The target was a type VI secretion protein from Pseudomonas. The binding site combined a tyrosine-rich surface, suited to hydrophobic packing, with patches of exposed arginines.

Target sequence: MSLRFVSPPPVPLGSITTAFPSSLRLEAEGLSQILGLTRLATHRGIEVKIGEENLIIPYRIHHEGDEQACGQLTGVQSILYSCLLTRHYDGRVRQRQLECILSVHEPWIVPFVFQLTGEYVIEILNTVEAHLSEISPTLYGSFIRDNQNYFQATQDRMISYWDCYYRTQYKHRSDYVGFQVFSKFHEFAENY

The starting design was a 64-residue minibinder: MRELSEEELEEIREGIREARRILEEAHRNGRLSEASFEADEILEALMSKYGLDPPEILRYARRR

In silico complex, binder last:
């Protein structure tokens, strides 16, 4: 018997501009040119719905630079770069950049934060949990309702990571941070 | 994705077992935050080497 909620298959990224709404295309193109991000095309990403658009959120990027790479970025471009860096192969980079975007209340930020809740680095989950009172329940609730299959697949992934890596340490589900985070996400989807 | 040999699969499984060991030891000695990044380094290196996305490597961590 197959899993009840099968994760959507990964899709080719193509270009980093597909990770952001079309209204940000020029800023994303400028970012790519300034930082030479043609090598950021990872193997694949996951398609999500934001408003009326489908965006492709990369699973990982292999980029050797960091946020100090250039002072040429606009404020918007700095936020876009932080979003991309939450896909970085180094979890310490992912966590630092997550802290930079958690306070940005735009619909297109949400998938970058949400995808990290299906991660295996408990410190990243702790970061999300610590900021739950500061994120927009409306934006996250809307995202979850618009992306229900992806939400369920990500929750299943969180549960699997708990079972694989953390269950011996956190035997009761309520003790593991992932379940606390997803409890709030369910509240957002149902009440906001 | 290319087909992985039995030797390549065992390398992935050993890395997952090592990541698990690191996390269990760190919990007992109160160093779980640092250890979670160390486990990340192991898992991310395997994903890079074998071209695996995060959901794909999880499949090797489950019992089969």
């Amino acid at each position: 018997m197959s899993l009840r909620f099968v994760s959507p298959p990964p899709v080719p990224l193509g270009s980093i501009t597909t990770a952001f709404p079309s209204s940000l295309r020029l800023e994303a193109e400028g970012l790519s040119q300034i930082l030479g991000l043609t090598r950021l095309a990872t193997h694949r990403g996951i398609e999500v719905k934001i408003g009326e658009e489908n965006l492709i959120i990369p699973y990982r990027i292999h980029h050797e630079g960091d946020e100090q790479a250039c002072g040429q970025l606009t404020g918007v471009q700095s936020i876009l770069y932080s979003c991309l860096l939450t896909r970085h192969y180094d979890g310490r980079v992912r966590q630092r950049q997550l802290e930079c975007i958690l306070s940005v209340h735009e619909p297109w930020i949400v998938p970058f934060v949400f995808q990290l809740t299906g991660e295996y680095v408990i410190e990243i989950l702790n970061t999300v949990e610590a900021h739950l009172s500061e994120i927009s329940p409306t934006l996250y609730g809307s995202f979850i309702r618009d992306n229900q299959n992806y939400f369920q697949a990500t929750q299943d992934r969180m549960i699997s990571y708990w079972d694989c890596y953390y269950r011996t340490q956190y035997k009761h589900r309520s003790d593991y941070v992932g379940f606390q985070v997803f409890s709030k996400f369910h509240e957002f989807a149902e009440n906001y | 994705m290319r087909e992985l040999s039995e030797e390549e699969l065992e390398e992935i499984r050993e890395g997952i077992r090592e990541a698990r060991r690191i996390l269990e030891e760190a919990h007992r000695n109160g160093r779980l935050s640092e250890a979670s990044f160390e486990a990340d380094e192991i898992l991310e290196a395997l994903m890079s080497k074998y071209g695996l996305d995060p959901p794909e490597i999880l499949r090797y961590a489950r019992r089969r």

Binder helix 1 lay against target Y165 and Q169, helix 2 crossed the region around R94, Y120 and V121, and helix 3 rested near Y59 and Y161. All structures and outcomes here were computed rather than measured, with binding judged from the modelled interfaces. Each mutant was compared with the reference, the best design up to that point, which was initially the starting design. Mutations always refer to the binder.

## Mutant 1: E24G/D40N

E24G/D40N left predicted affinity about the same. In helix 1, glycine gave up E24's hydrogen bond to target T168. In helix 2, D40 had formed a salt bridge with target R94 while sitting near the negative D90 and E119. Neutral N40 hydrogen-bonded to R94 instead and kept the bond to Y120, although binder E44 lost its own bridge to R94. Relief from repulsion may have offset the lost attraction. The reference stayed.

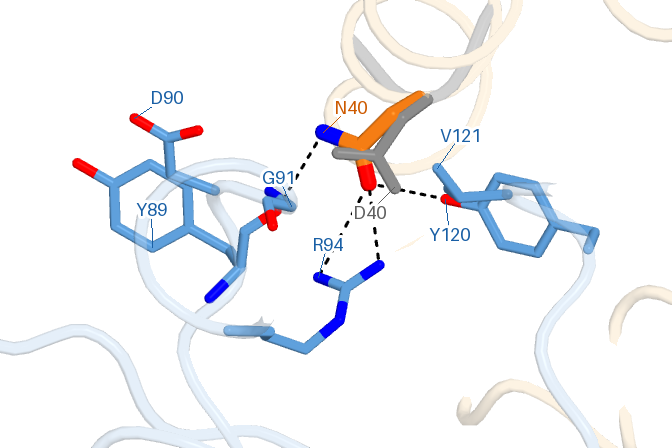
D40N beside target Y89, R94 and Y120, with the old side chain gray, the new one orange and target residues blue. Only one of the repeated predictions is pictured each time, with dashes for its possible hydrogen bonds; the description keeps to bonds found in a majority of the models.

## Mutant 2: D53E/P54Y

D53E/P54Y was expected to make little difference to affinity. The longer acid at loop position 53 preserved the salt bridge with target R44. Tyrosine in helix 3 kept proline's contacts, added packing against target R60 and R157, and hydrogen-bonded to Q115. These additions brought no evident benefit, and neither mutation was kept.

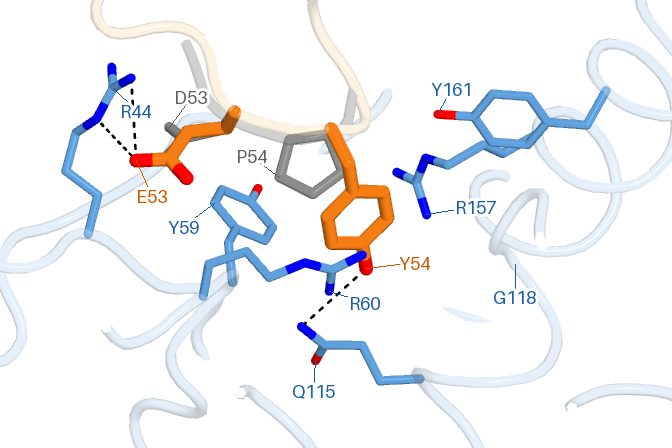
D53E and P54Y with target R44, Y59, R60, Q115 and R157.

## Mutant 3: A19L/S48Q

Predicted affinity was lower for A19L/S48Q. A19 in helix 1 and S48 in helix 2 had only grazed target Y165 and H62, respectively, and their larger replacements packed against those residues. Binder L23, however, lost contact with Y165. L19 may have displaced a useful neighbor, though the contacts did not settle the cause.

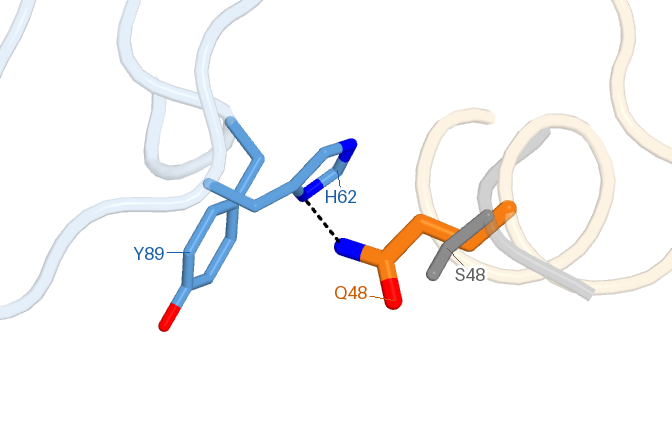
S48Q near target H62 and Y89.

## Mutant 4: F37E/L43W

F37E/L43W was predicted to weaken binding greatly, and the binder could not be placed reliably. In helix 2, F37 had lain across target G91, R92, Q95, V121 and E123, while L43 had packed against Y120 and Y165. Glutamate may have repelled E123, or tryptophan may have been too bulky between the tyrosines.

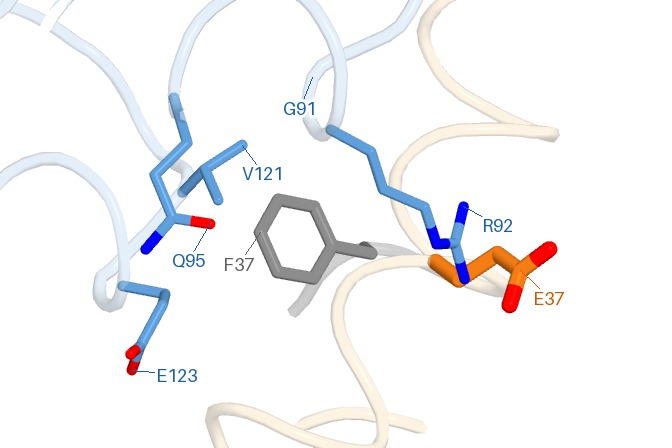
F37E laid onto the earlier design's pose, with target G91, R92, Q95, V121 and E123.

## Mutant 5: R20Y/E44Y

With R20Y/E44Y, predicted affinity fell sharply. Y20 in helix 1 still packed against target Y165 but lacked arginine's hydrogen bond to the C164 backbone. In helix 2, E44 had formed salt bridges with target R60 and R94 and a hydrogen bond to Y120. Y44 lost these and bonded to H62 instead, probably a poor exchange beside positive charges.

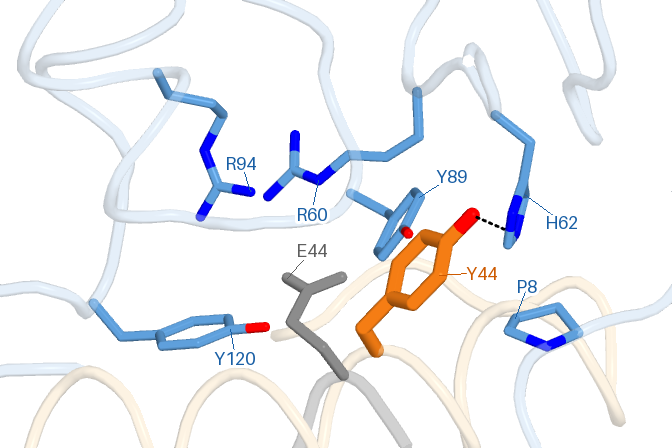
E44Y among target R60, H62, Y89, R94 and Y120.

## Mutant 6: F37M/L58M

F37M/L58M was expected to reduce affinity. M37 reached the same target residues as phenylalanine, while M58 in helix 3 retained target S160 and Y161 but lost R157. Methionine is flexible and costs more entropy to hold still, so similar contacts may have been worth less.

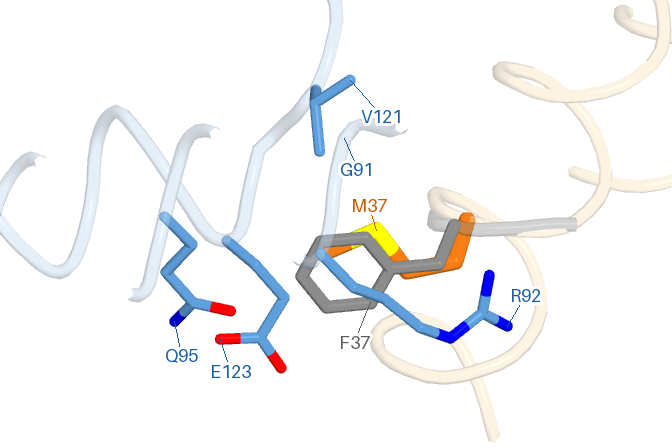
F37M against target G91, R92, Q95, V121 and E123.

## Mutant 7: L32Y/E44K

The L32Y/E44K mutant had lower predicted affinity. L32 in helix 2 had packed against target I122 and Y170, whereas tyrosine only brushed E123 and Y170. K44 found a salt bridge with target D90 but gave up glutamate's links to R60, R94 and Y120. Looser packing and the charge reversal could each have contributed.

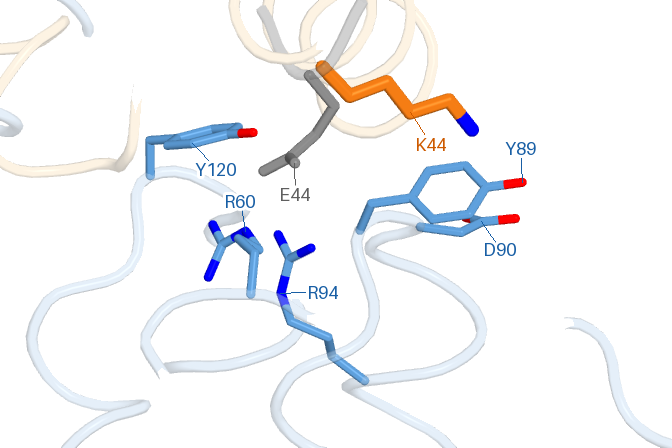
E44K with target R60, Y89, D90, R94 and Y120.

## Mutant 8: F37L/E44D

F37L/E44D was predicted to weaken binding substantially. Leucine covered less of the target than the phenyl ring, losing Q95 and E123. Aspartate kept the negative charge but retained only the packing against target Y89. Being one carbon shorter, it apparently could not reach glutamate's polar partners.

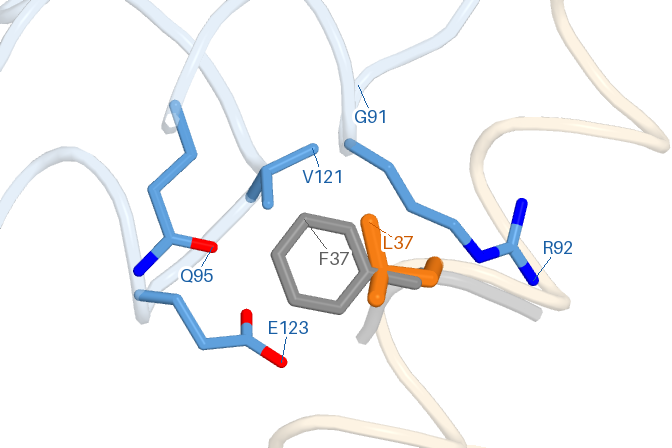
F37L beside target G91, R92, Q95, V121 and E123.

## Mutant 9: R20V/D40E

Predicted affinity was far lower with R20V/D40E. Valine packed against target Y165 but could not form the hydrogen bond to the C164 backbone, and it is also a poorer helix former than arginine. E40 kept the salt bridge with target R94 but lost the hydrogen bond to Y120, and binder E44 no longer bridged to R94. The effects of the two mutations could not be separated.

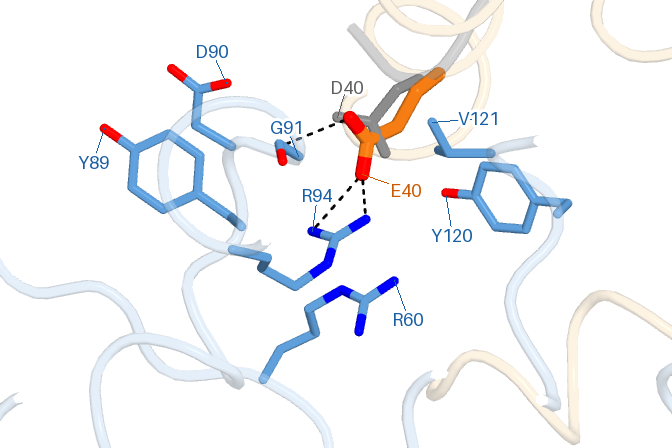
D40E with target D90, G91, R94, Y120 and V121.

## Mutant 10: F37N/L43F

F37N/L43F was expected to reduce affinity severely. The binder shifted, leaving small, polar N37 against target Y89 and D90 instead of the patch F37 had covered. F43 still touched target Y120 and Y165, but binder L23 lost Y166 and L32 lost Y170. Removing one ring or adding the other may have unseated the helices.

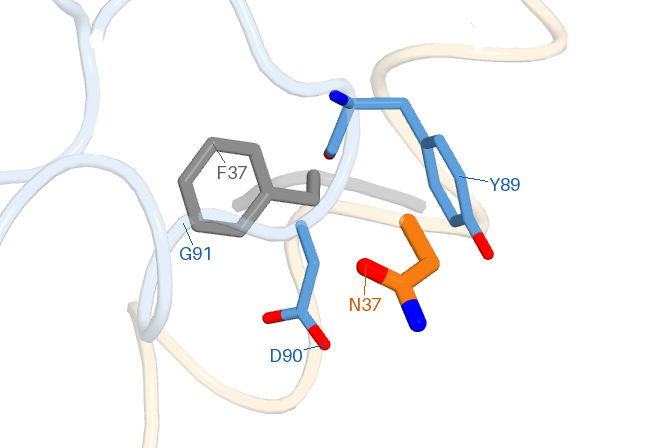
F37N near target Y89, D90 and G91, with the old binder laid onto the new pose.

## Mutant 11: R20Q/E44L

For R20Q/E44L, predicted affinity was again much lower. Glutamine preserved arginine's contacts with target C164 and Y165. Leucine packed against target R60 and Y89 but could form neither salt bridges nor the hydrogen bond to Y120. This suggested that position 44 needed more than packing, although Q20 was not tested alone.

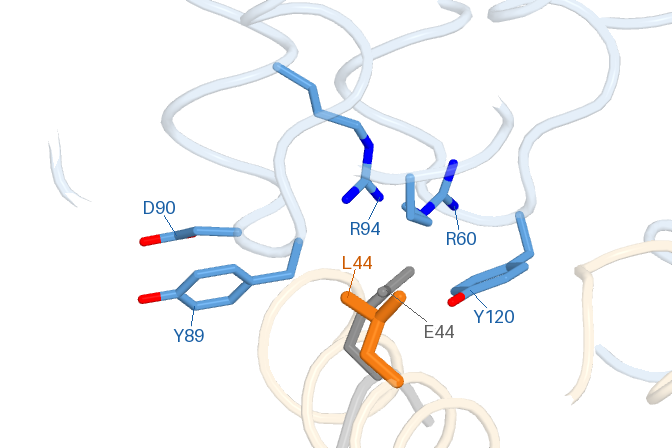
E44L among target R60, Y89, R94 and Y120.

## Mutant 12: H27Y/L43I

H27Y/L43I was predicted to strengthen binding. In helix 1, Y27 kept histidine's packing against target Q169 and Y170 and added a hydrogen bond to the Q169 backbone. I43 touched target Y120 and Y165 just as leucine had. The larger ring or the differently branched aliphatic chain may have fitted more closely. This mutant became the reference, carrying both mutations forward.

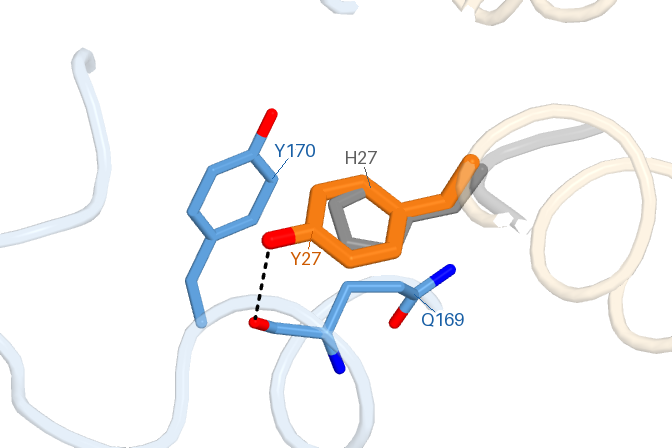
H27Y beside target Q169 and Y170.

## Mutant 13: S33F/I43V

S33F/I43V was expected to reduce affinity greatly, and no dependable binding arrangement emerged. In helix 2, S33 had hydrogen-bonded to target E123, which a phenylalanine side chain cannot do. The ring may also have crowded that surface, or valine may have left a gap between target Y120 and Y165. Neither mutation was kept.

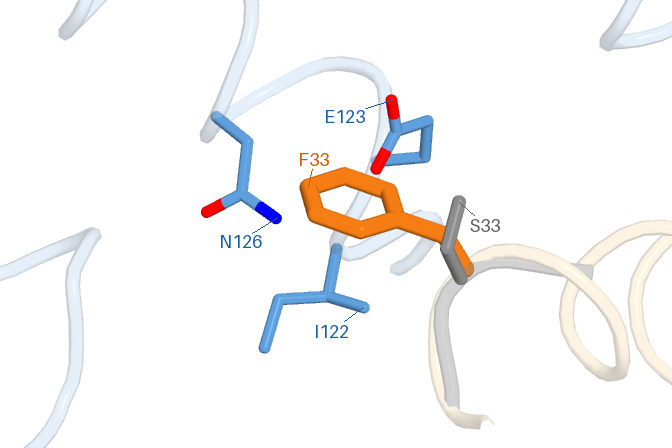
S33F laid onto the earlier design's pose, near target I122, E123 and N126.

## Mutant 14: P55E/L58I

P55E/L58I was expected to enhance affinity. In helix 3, P55 had packed against target Y59. E55 instead lay against R157 and hydrogen-bonded to Y161 through both side chain and backbone, while binder P54 lost its backbone bond to Y161. I58 kept target Y161 but traded R157 and S160 for C164. Together, the changes may have seated this helix better. The mutant became the reference, retaining H27Y/L43I.

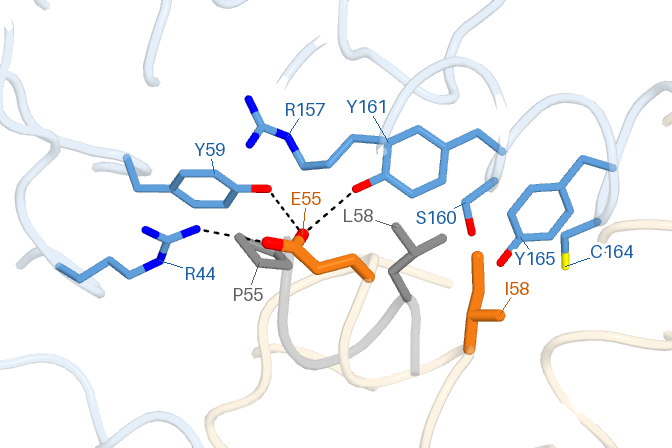
P55E and L58I with target Y59, R157, S160, Y161 and C164.

## Mutant 15: D40E/A45R

Predicted affinity was essentially unchanged by D40E/A45R, so the reference stayed. Position 45 in helix 2 made no lasting target contact with either side chain. E40 again kept the salt bridge to target R94 and lost the Y120 hydrogen bond, while binder E44 lost its bridge to R94. This tolerance hinted that R20V had hurt mutant 9, though the backgrounds differed.

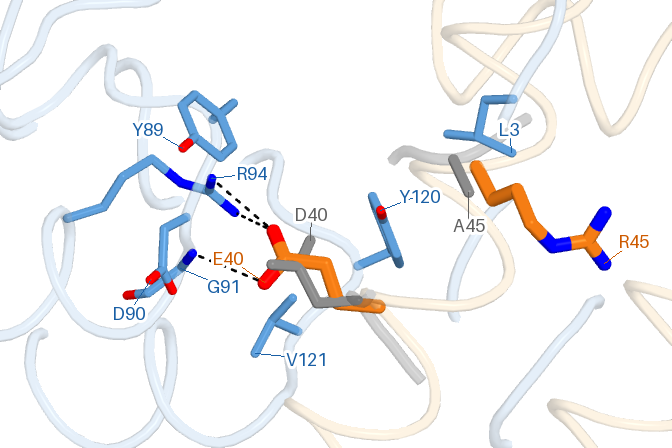
D40E and A45R with target L3, D90, R94, Y120 and V121.

## What the target wanted

The best design was mutant 14, with H27Y/L43I/P55E/L58I relative to the start: MRELSEEELEEIREGIREARRILEEAYRNGRLSEASFEADEIIEALMSKYGLDPEEIIRYARRR

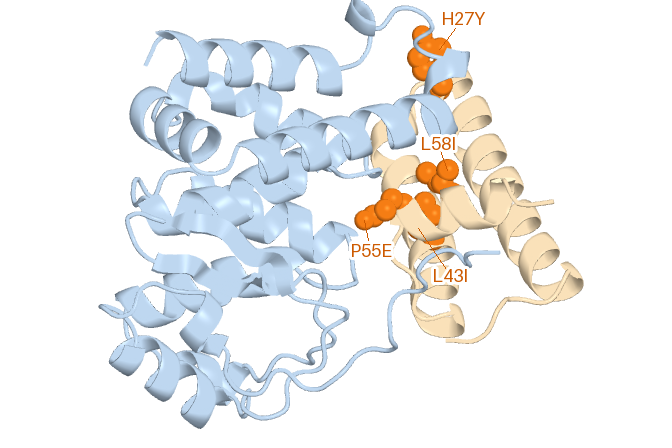
The final complex, with the target pale blue, the binder pale orange and side chains that differ from the start as orange spheres.

Its interface was modelled with confidence, and its predicted affinity was higher than the starting design's. Because mutations came in pairs, preferences at single positions remained inferences.

The predictions favored a helix 2 with an aromatic ring at binder position 37, covering the target patch around R92 and V121, and a medium-sized aliphatic chain at 43, against target Y120 and Y165. Position 44 appeared to need glutamate's charge and reach toward target R60 and Y120, whereas its bridge to R94 seemed dispensable. Position 40 tolerated an acid or an amide.

Around this core, the predictions favored a long hydrogen-bond donor at binder position 20 for the target C164 backbone, tyrosine at 27 against target Q169 and Y170, leucine at 32 and small, polar serine at 33. In helix 3, they favored glutamate at 55 paired with isoleucine at 58, both engaging target Y161.

The modelled results argued against replacing binder F37 or E44, changing the size of residue 43, putting bulk at 33, or enlarging peripheral side chains merely to add contacts.